Mutational analysis of a minibinder against an ABC transporter ATP-binding protein

The target is the ATP-binding protein of an ABC transporter from the Terrabacteria group.

Target sequence: MEQLLVKDLSIGYEHHVLHSSITFSIQKKDYLCVIGENGSGKSTLLKTLLGLIPSLSGTIHFDPKVTIGYLPQQRNIQADFPASVKEVVLSGFIAQLKWRPFYSQKEKEKAYFFMKKMGIDSFCDKTFATLSGGQQQRVLLARALCASQELLFLDEPTAGLDEQVTHELYSLIDELNQTEGMTIVMITHDRQYALKRASHILSFEKDFFFGKKEDYLGEKE

Starting binder sequence: DEEEEEEEREDRKLEEKADEAREEFSEIRERRRRNPGSPDEEIREAFEKLFEKIHKLLIKVDMKFNFSLLRIARRVLREFIKEYRR

Predicted structure:
Amino acid sequence: MEQLLVKDLSIGYEHHVLHSSITFSIQKKDYLCVIGENGSGKSTLLKTLLGLIPSLSGTIHFDPKVTIGYLPQQRNIQADFPASVKEVVLSGFIAQLKWRPFYSQKEKEKAYFFMKKMGIDSFCDKTFATLSGGQQQRVLLARALCASQELLFLDEPTAGLDEQVTHELYSLIDELNQTEGMTIVMITHDRQYALKRASHILSFEKDFFFGKKEDYLGEKE
Amino acid sequence: DEEEEEEEREDRKLEEKADEAREEFSEIRERRRRNPGSPDEEIREAFEKLFEKIHKLLIKVDMKFNFSLLRIARRVLREFIKEYRR
Repeated sequence: MEQLLVKDLSIGYEHHVLHSSITFSIQKKDYLCVIGENGSGKSTLLKTLLGLIPSLSGTIHFDPKVTIGYLPQQRNIQADFPASVKEVVLSGFIAQLKWRPFYSQKEKEKAYFFMKKMGIDSFCDKTFATLSGGQQQRVLLARALCASQELLFLDEPTAGLDEQVTHELYSLIDELNQTEGMTIVMITHDRQYALKRASHILSFEKDFFFGKKEDYLGEKE
Repeated sequence: DEEEEEEEREDRKLEEKADEAREEFSEIRERRRRNPGSPDEEIREAFEKLFEKIHKLLIKVDMKFNFSLLRIARRVLREFIKEYRR
């Protein structure tokens, strides 16, 4: 069963089409890497899929049973952010609150569990903005895990991080896909990582491509 | 740049929707105050429709990582739930 089906999608801004005829699907446990040059429309695609900006045309269908976690591009996070790490992680439960005014004890316990899993539980009372870039990304990943144990959208999660921190973050994300069975959609310029790890590639490079990584590599010869 | 302009436009739309929700909440409270014998069904339906608007707004604010607005929106939502249960 498809978790996401996209047909004939056009993305861009009201009178400026970035890409058209985007068609792809995502199955449970897929690891899709979206690659392309800066400015090619990768983040615009992600924002369009999440409903943050409108599509120009086409259809987007999520399985209604699938919840979504989102790690936004880091440039949108660091300015004017006085919240504690704990507050940031707990905000991942916003969609689940419905008519409840406060987080439940179980949700607080889950938040702490994900903070431990990401190795940032000792910072839970610290201000998010004071953390290193790598620590901030781990906090945001914990937040995304609070929102969903099924499908994660990650927008350039390793951008601006040093090589060792990047490697550690990739290992955490790989574990989520391989061991926890989560579906991953990652926007990245790290082509080497994408070609090494992804199950599927969505490429905006020369020609639009969507398919299994092996098929993408076969076309490159 | 054009992406930054689109983000600013979306932020203005979110703020406009927040203002509309606050105004609608005030109108519902005024209706309840003026008509204390009103059938619960009419007031309940009005609250539930507004709740869906506020919930959708809250999710979008959270996804844009505007945590300052998120704190305000959550405070308003708690007051809304309190009024609904009264």

All structures and binding outcomes described here are computed predictions, and none has been measured.

1. The first variant makes the mutation Phe67Ile in binder helix 3, where the phenylalanine rests against target Phe81, Ala83 and Val88. Carrying this mutation, the binder is predicted to bind far more weakly than the starting design, which remains the current lead. No reliable bound structure emerges. Isoleucine, shorter and branched near the backbone, may lack the reach to cover this hydrophobic patch.

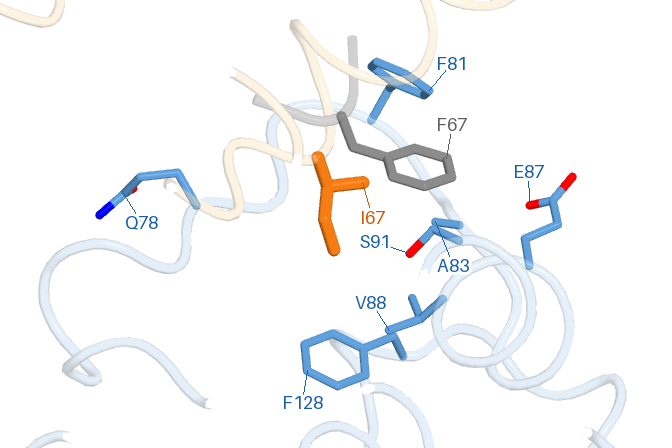
Phe67Ile, with the old side chain in gray, the new one in orange and target residues, including Phe81, Ala83 and Val88, in blue. In every panel, a dashed line is a polar contact in that particular model; the discussion ignores those that don't recur across predictions.

2. Lys60Ser shortens a helix 2 residue that only grazes target Gly51 and Leu52. Compared with the current lead, it is predicted to reduce affinity and is set aside. The binder's placement becomes uncertain. Such faint contacts hardly explain the loss, although a long, positive side chain may be useful here.

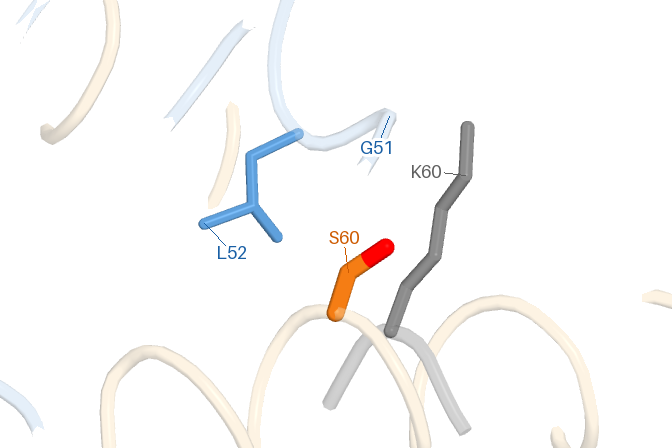
Lys60Ser beside target Gly51 and Leu52.

3. This variant combines Glu3Gln in helix 1 with Leu58Ile and Asp62Pro in helix 2. Glu3 contacts target Tyr13 and Lys47, Leu58 and Asp62 touch target Ile94, and Asp62 also bonds to target Ser91 and Arg143. When these mutations are introduced, the modelled complex is far weaker, and they are dropped. No dependable geometry results. Proline may distort helix 2, but its effect is not isolated.

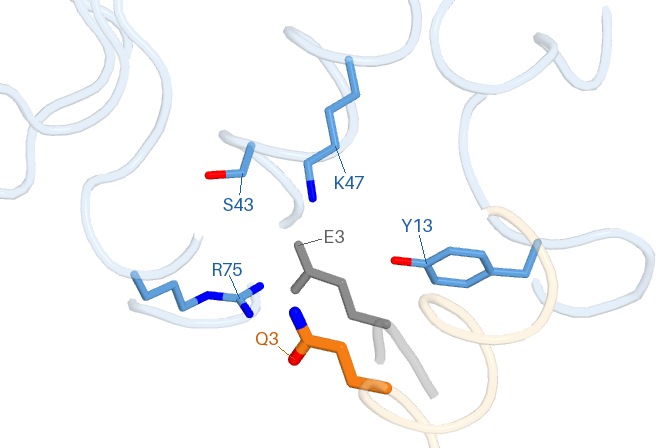
Glu3Gln near target Tyr13 and Lys47, with the variant superimposed on the earlier design's pose.

4. Phe47Leu in helix 2 accompanies Phe67Leu and Arg78Pro in helix 3. Phe47 brushes target Trp99, Phe67 covers the patch around target Val88, and Arg78 lies against target Pro101 and Phe102. With these mutations, the binder is expected to be far weaker than the current lead, which is kept. The interface cannot be confidently modelled. Smaller hydrophobic side chains and a proline within a helix could both contribute.

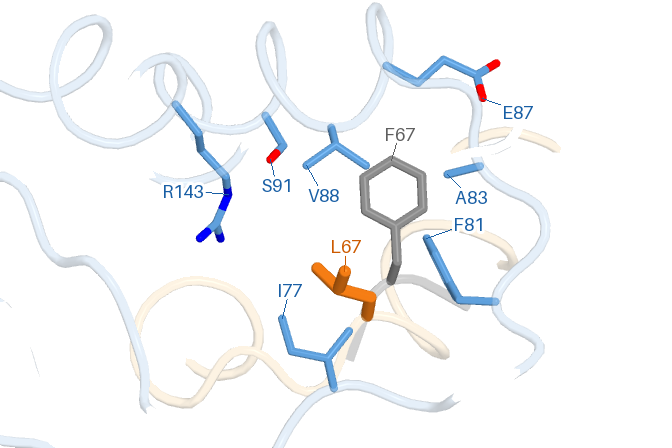
Phe67Leu among target Phe81, Ala83 and Val88.

5. Asp62Asn neutralizes a helix 2 residue that forms a salt bridge with target Arg143, hydrogen-bonds to target Ser91 and touches target Ile94. Relative to the current lead, it is predicted to enhance affinity greatly, and it is carried forward. Asn62 hydrogen-bonds to target Arg143 and to both the side chain and backbone of target Ser91, while binder Phe65 gains contact with target Phe128. A neutral amide probably costs less to bury than a carboxylate, and it can donate hydrogen bonds as well as accept them.

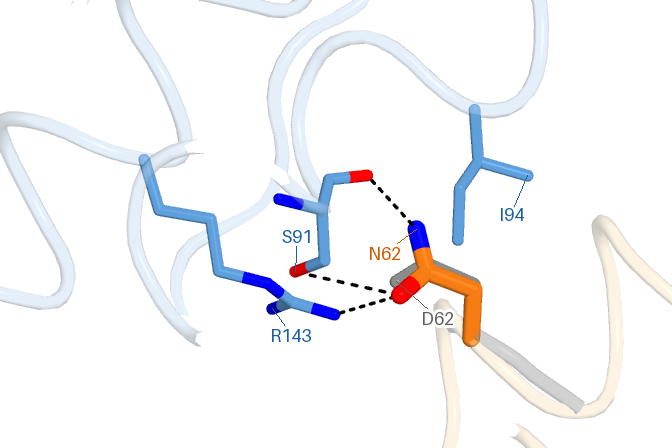
Asp62Asn with target Ser91, Ile94 and Arg143.

6. Asn62Phe, Met63Lys and Phe67Met replace that amide, a neighbouring methionine touching target Leu50, Leu52 and Tyr70, and the ring beside target Phe81. Once they are introduced, the predicted complex is much weaker, and the lead stands. Phe62 still meets target Ser91 and Arg143 but makes no side-chain hydrogen bonds, Lys63 loses target Tyr70, and Met67 loses target Phe81 and Ser91. Removing the amide and placing a charge among leucines are plausible causes, neither tested alone.

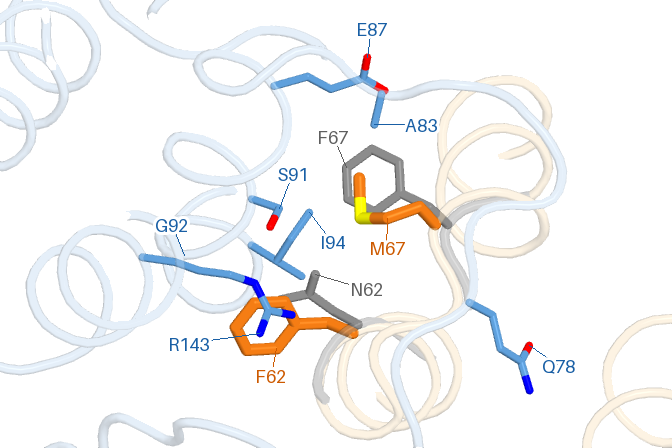
Asn62Phe and Phe67Met near target Ala83, Ser91, Ile94 and Arg143.

7. Glu6Met alters a helix 1 residue lying against target Tyr13. Carrying it, the binder is predicted to bind about as well as the current lead, so Glu6 stays. Met6 touches target Tyr13 and Glu14, while binder Leu70 loses its packing with target Ile94. The contact at position 6 apparently does not require a negative charge.

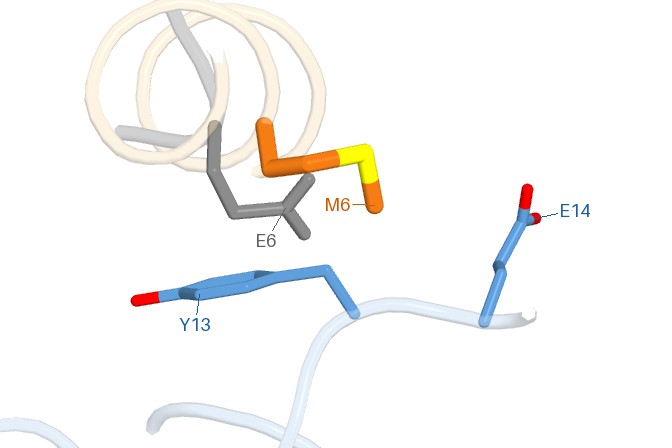
Glu6Met beside target Tyr13 and Glu14.

8. Asn62Ala, Phe67His and Ile81Arg change the amide bonded to target Ser91 and Arg143, the ring over target Val88, and a helix 3 residue against target Trp99 and Pro101. Compared with the current lead, the set is predicted to reduce affinity sharply and is rejected. The new contacts are uncertain, but lost hydrogen bonds and polar groups at two hydrophobic sites offer a reasonable explanation.

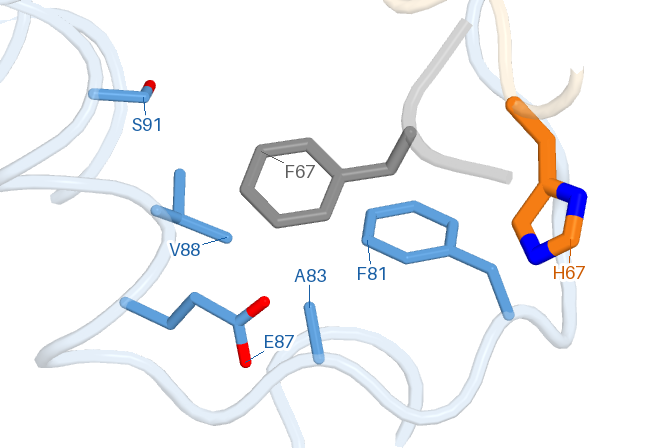
Phe67His near target Phe81, Ala83 and Val88, with the variant overlaid on the earlier design's pose.

9. This variant carries Glu6Ser, Lys60Arg, Lys64Arg and Arg85Lys. Glu6 touches target Tyr13, both helix 2 lysines skim target Leu52, and Arg85 in helix 3 bonds to the backbone of target Trp99. With all four introduced, the modelled complex is about as tight as before, and none is retained. Ser6 keeps its contact, Arg60 bonds to the backbone of target Gly51, Arg64 remains marginal, and Lys85 has no stable partner. Small gains and losses may cancel.

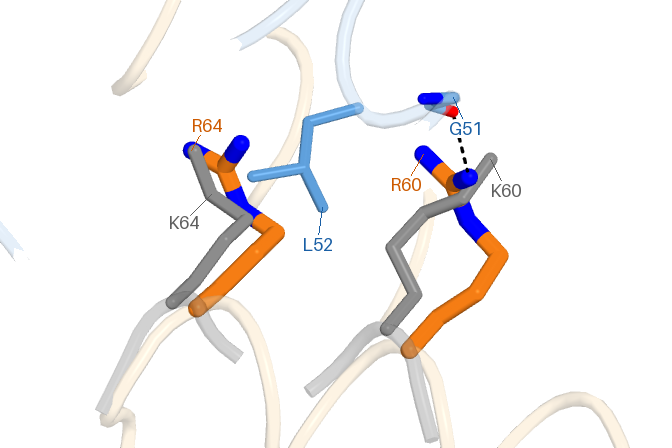
Lys60Arg and Lys64Arg beside target Gly51 and Leu52.

10. Glu3Leu, Leu58Phe and Tyr84His affect one residue in each helix. Glu3 touches target Tyr13 and pairs with target Lys47, Leu58 meets target Ile94, and Tyr84 meets target Trp99. Bearing these mutations, the binder is expected to be much weaker, leaving the lead unchanged. No convincing complex forms in the model. A lost salt bridge, crowding at position 58 or poorer packing on the tryptophan could be responsible.

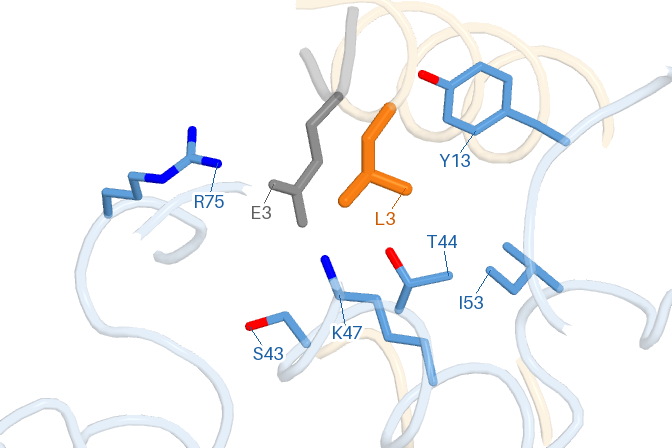
Glu3Leu near target Tyr13, Thr44 and Lys47.

11. Lys60Glu, Phe65Tyr, Arg71Tyr and Arg78Met are made together. Phe65, in the loop between helices 2 and 3, nestles among target Ile77, Val88, Phe128, Leu140 and Arg143. Lys60 grazes target Leu52, Arg71 pairs with target Glu87, and Arg78 contacts target Pro101 and Phe102. Against the current lead, the combination is predicted to lower affinity greatly and is discarded. Its binding mode is unresolved, but a hydroxyl in a largely hydrophobic pocket and the loss of a salt bridge may both be costly.

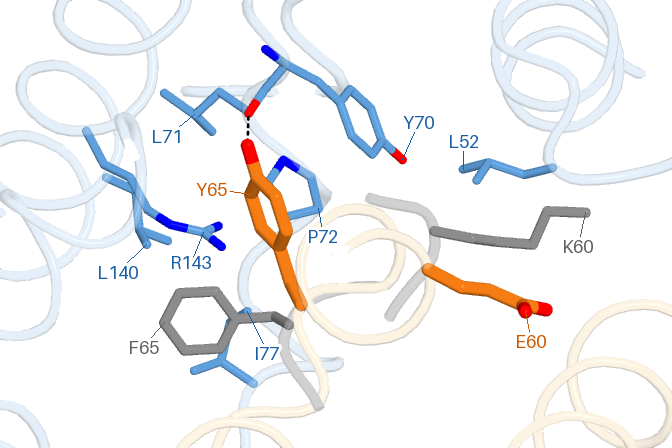
Phe65Tyr and Lys60Glu with target Leu52, Ile77, Leu140 and Arg143.

12. Glu7Asp and Glu8Arg in helix 1 accompany Phe51His in helix 2. Glu7 forms a salt bridge with target Lys47, Glu8 has no lasting contact, and Phe51 lies against target Lys98 and Trp99. When they are introduced, the predicted complex is tighter, and this variant becomes the current lead. Asp7 keeps the bridge, Arg8 remains unengaged, and binder Glu10 gains contact with target Ile53. His51 preserves the packing and adds hydrogen bonds to target Trp99 and the backbone of target Lys98. These bonds may explain the gain, although the histidine is not tested alone.

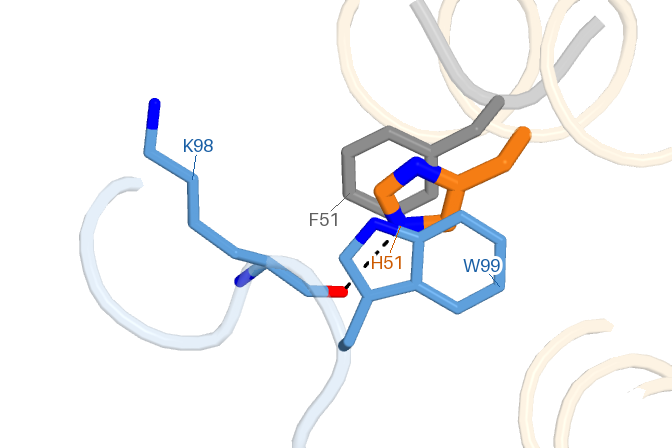
Phe51His beside target Lys98 and Trp99.

13. Glu6Trp, Phe67His, Arg74Tyr and Tyr84Trp replace residues touching target Tyr13, Val88, Ile94 and Trp99, respectively. Arg74, in helix 3, also hydrogen-bonds to target Pro101 and Tyr103. Carrying these mutations, the binder is predicted to be far weaker, and the lead is kept. Trp6 broadens its contacts and Trp84 keeps its partner, but His67 leaves target Ala83 and Val88, and Tyr74 only rests on target Tyr103. The losses along helix 3 probably outweigh any added packing on helix 1.

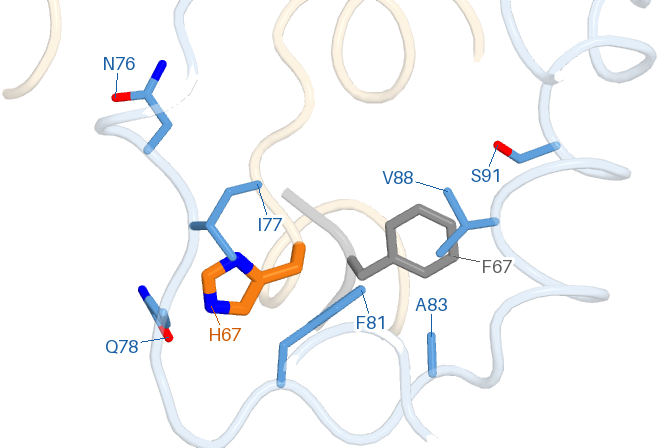
Phe67His among target Gln78, Phe81, Ala83 and Val88.

14. Glu6Phe and Leu58Tyr are joined by Leu77Ile and Phe80Trp in helix 3. Glu6 touches target Tyr13, Leu58 meets target Ile94, Leu77 scarcely reaches target Lys98, and Phe80 lies against target Trp99. Compared with the current lead, these mutations are predicted to reduce affinity severely and are not adopted. The binder cannot be placed reliably, so crowding by the larger residues at positions 58 and 80 is only a conjecture.

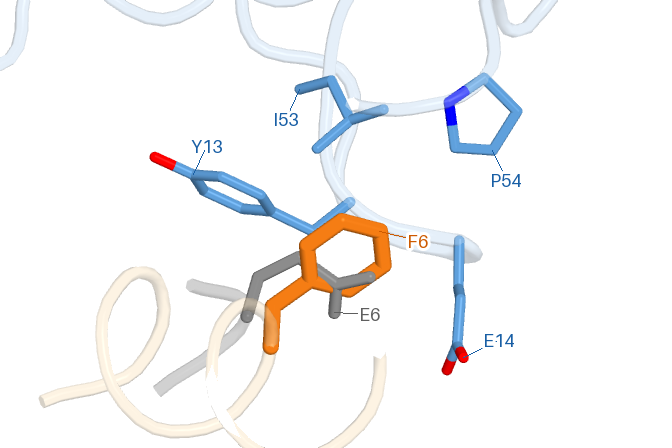
Glu6Phe near target Tyr13, Glu14, Ile53 and Pro54.

15. This variant combines Glu3Asp, Glu10Trp, Glu48Asp and Phe67Ile. Glu3 contacts target Tyr13 and Thr44, Glu10 in helix 1 touches target Ile53, Glu48 in helix 2 brushes target Trp99, and Phe67 spans the patch around target Val88. With these in place, the computed complex is far weaker, and the lead stands. Asp3 pairs with target Arg75, Trp10 spreads over target Leu52 to Pro54, and Asp48 stays marginal. Ile67 reaches only target Phe81 and Ala83, a likely cause given the predicted effect of Phe67Ile alone.

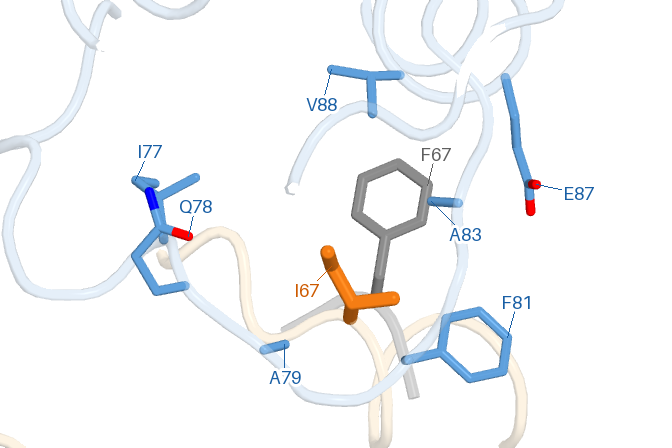
Phe67Ile with target Phe81, Ala83, Glu87 and Val88.

16. Phe67Met, Ser68Arg, Leu70Phe and Leu77Met all lie in helix 3. Phe67 covers the same patch, Ser68 contacts target Gln78 and Phe81, Leu70 only skims target Ser91 and Ile94, and Leu77 grazes target Lys98. Carrying all four, the binder is predicted to be stronger and becomes the current lead. Met67 reaches target Ala83, Glu87 and Val88, Arg68 lies on target Phe81, Phe70 settles against target Ser91 and Ile94, and Met77 remains peripheral. Binder His51 and Asn62 lose some hydrogen bonds. Fuller packing shared among neighbours may compensate, but no single mutation can be credited.

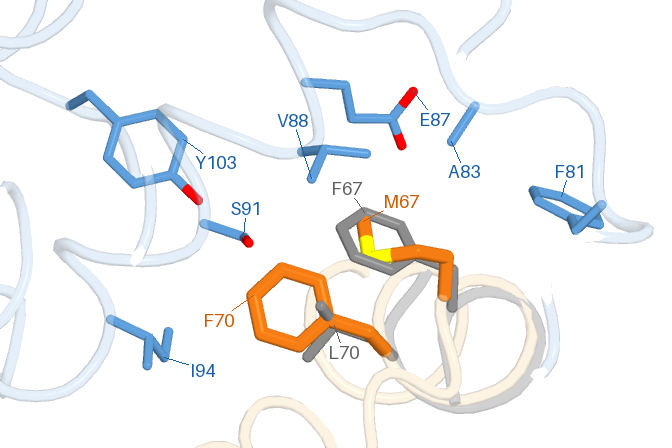
Phe67Met and Leu70Phe with target Ala83, Val88, Ser91 and Ile94.

17. His55Tyr, Phe65Ile, Arg74Ala and Phe80Tyr are made together. His55 in helix 2 contacts target Ala95 and Lys98, Phe65 occupies the pocket by target Phe128, Arg74 bonds to the backbone of target Pro101, and Phe80 touches target Trp99. When they are introduced, the modelled complex is far weaker, and they are dropped. No trustworthy structure is obtained. An underfilled pocket and lost hydrogen bonds to the target backbone are plausible reasons.

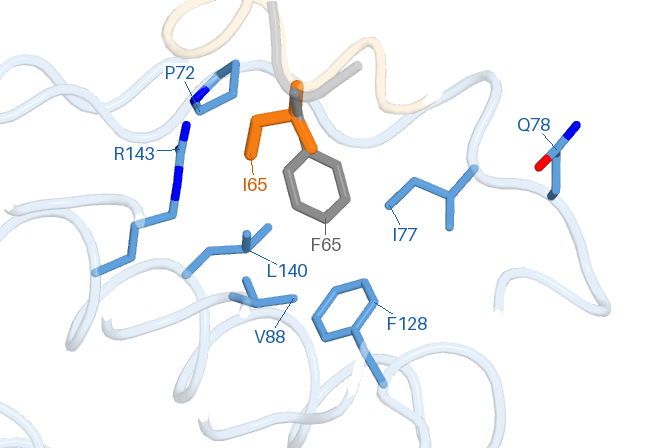
Phe65Ile among target Ile77, Val88, Phe128 and Leu140.

The best design overall is variant 16, which carries Glu7Asp, Glu8Arg, Phe51His, Asp62Asn, Phe67Met, Ser68Arg, Leu70Phe and Leu77Met. Its interface is modelled with confidence, and it is predicted to bind far better than the starting design.

Final binder sequence: DEEEEEDRREDRKLEEKADEAREEFSEIRERRRRNPGSPDEEIREAFEKLHEKIHKLLIKVNMKFNMRLFRIARRVMREFIKEYRR

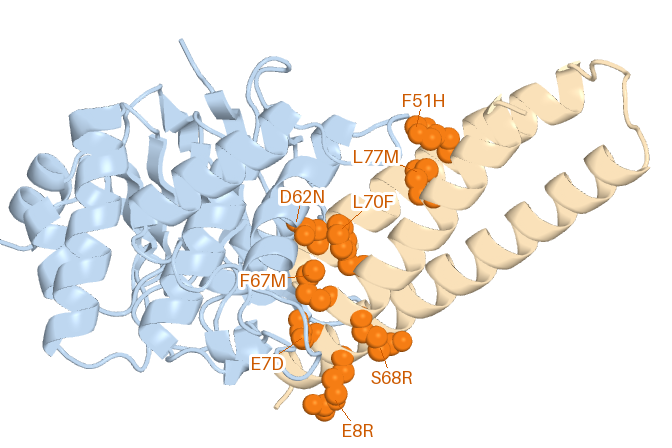
The final complex, with the target in pale blue, the binder in pale orange and side chains that differ from the start as orange spheres.

The predictions favor an interface centred on the end of binder helix 2, the following loop and the start of helix 3. Single mutations give the clearest evidence: position 62 prefers a neutral amide to a carboxylate beside target Ser91 and Arg143, position 60 prefers lysine to serine, and position 67 prefers phenylalanine to isoleucine. The last seems to need a hydrophobic side chain that reaches target Val88, which methionine also supplies in the design containing Arg68 and Phe70. The favored designs all keep Phe65 in its hydrophobic pocket, Leu58 against target Ile94, and Met63 beside it on helix 2.

Around target Lys98 to Phe102, the predictions favor designs with hydrogen bonds to the target backbone from binder His51, His55 and Arg74, and with binder Phe80, Ile81 and Tyr84 against target Trp99. Helix 1 supplies acidic partners for target Lys47 and tolerates methionine or serine at position 6. On the less direct evidence of combined mutations, the changes to avoid are prolines within helices, aromatic rings at position 58, replacement of Phe65, and polar or charged residues at positions 63, 67 and 81.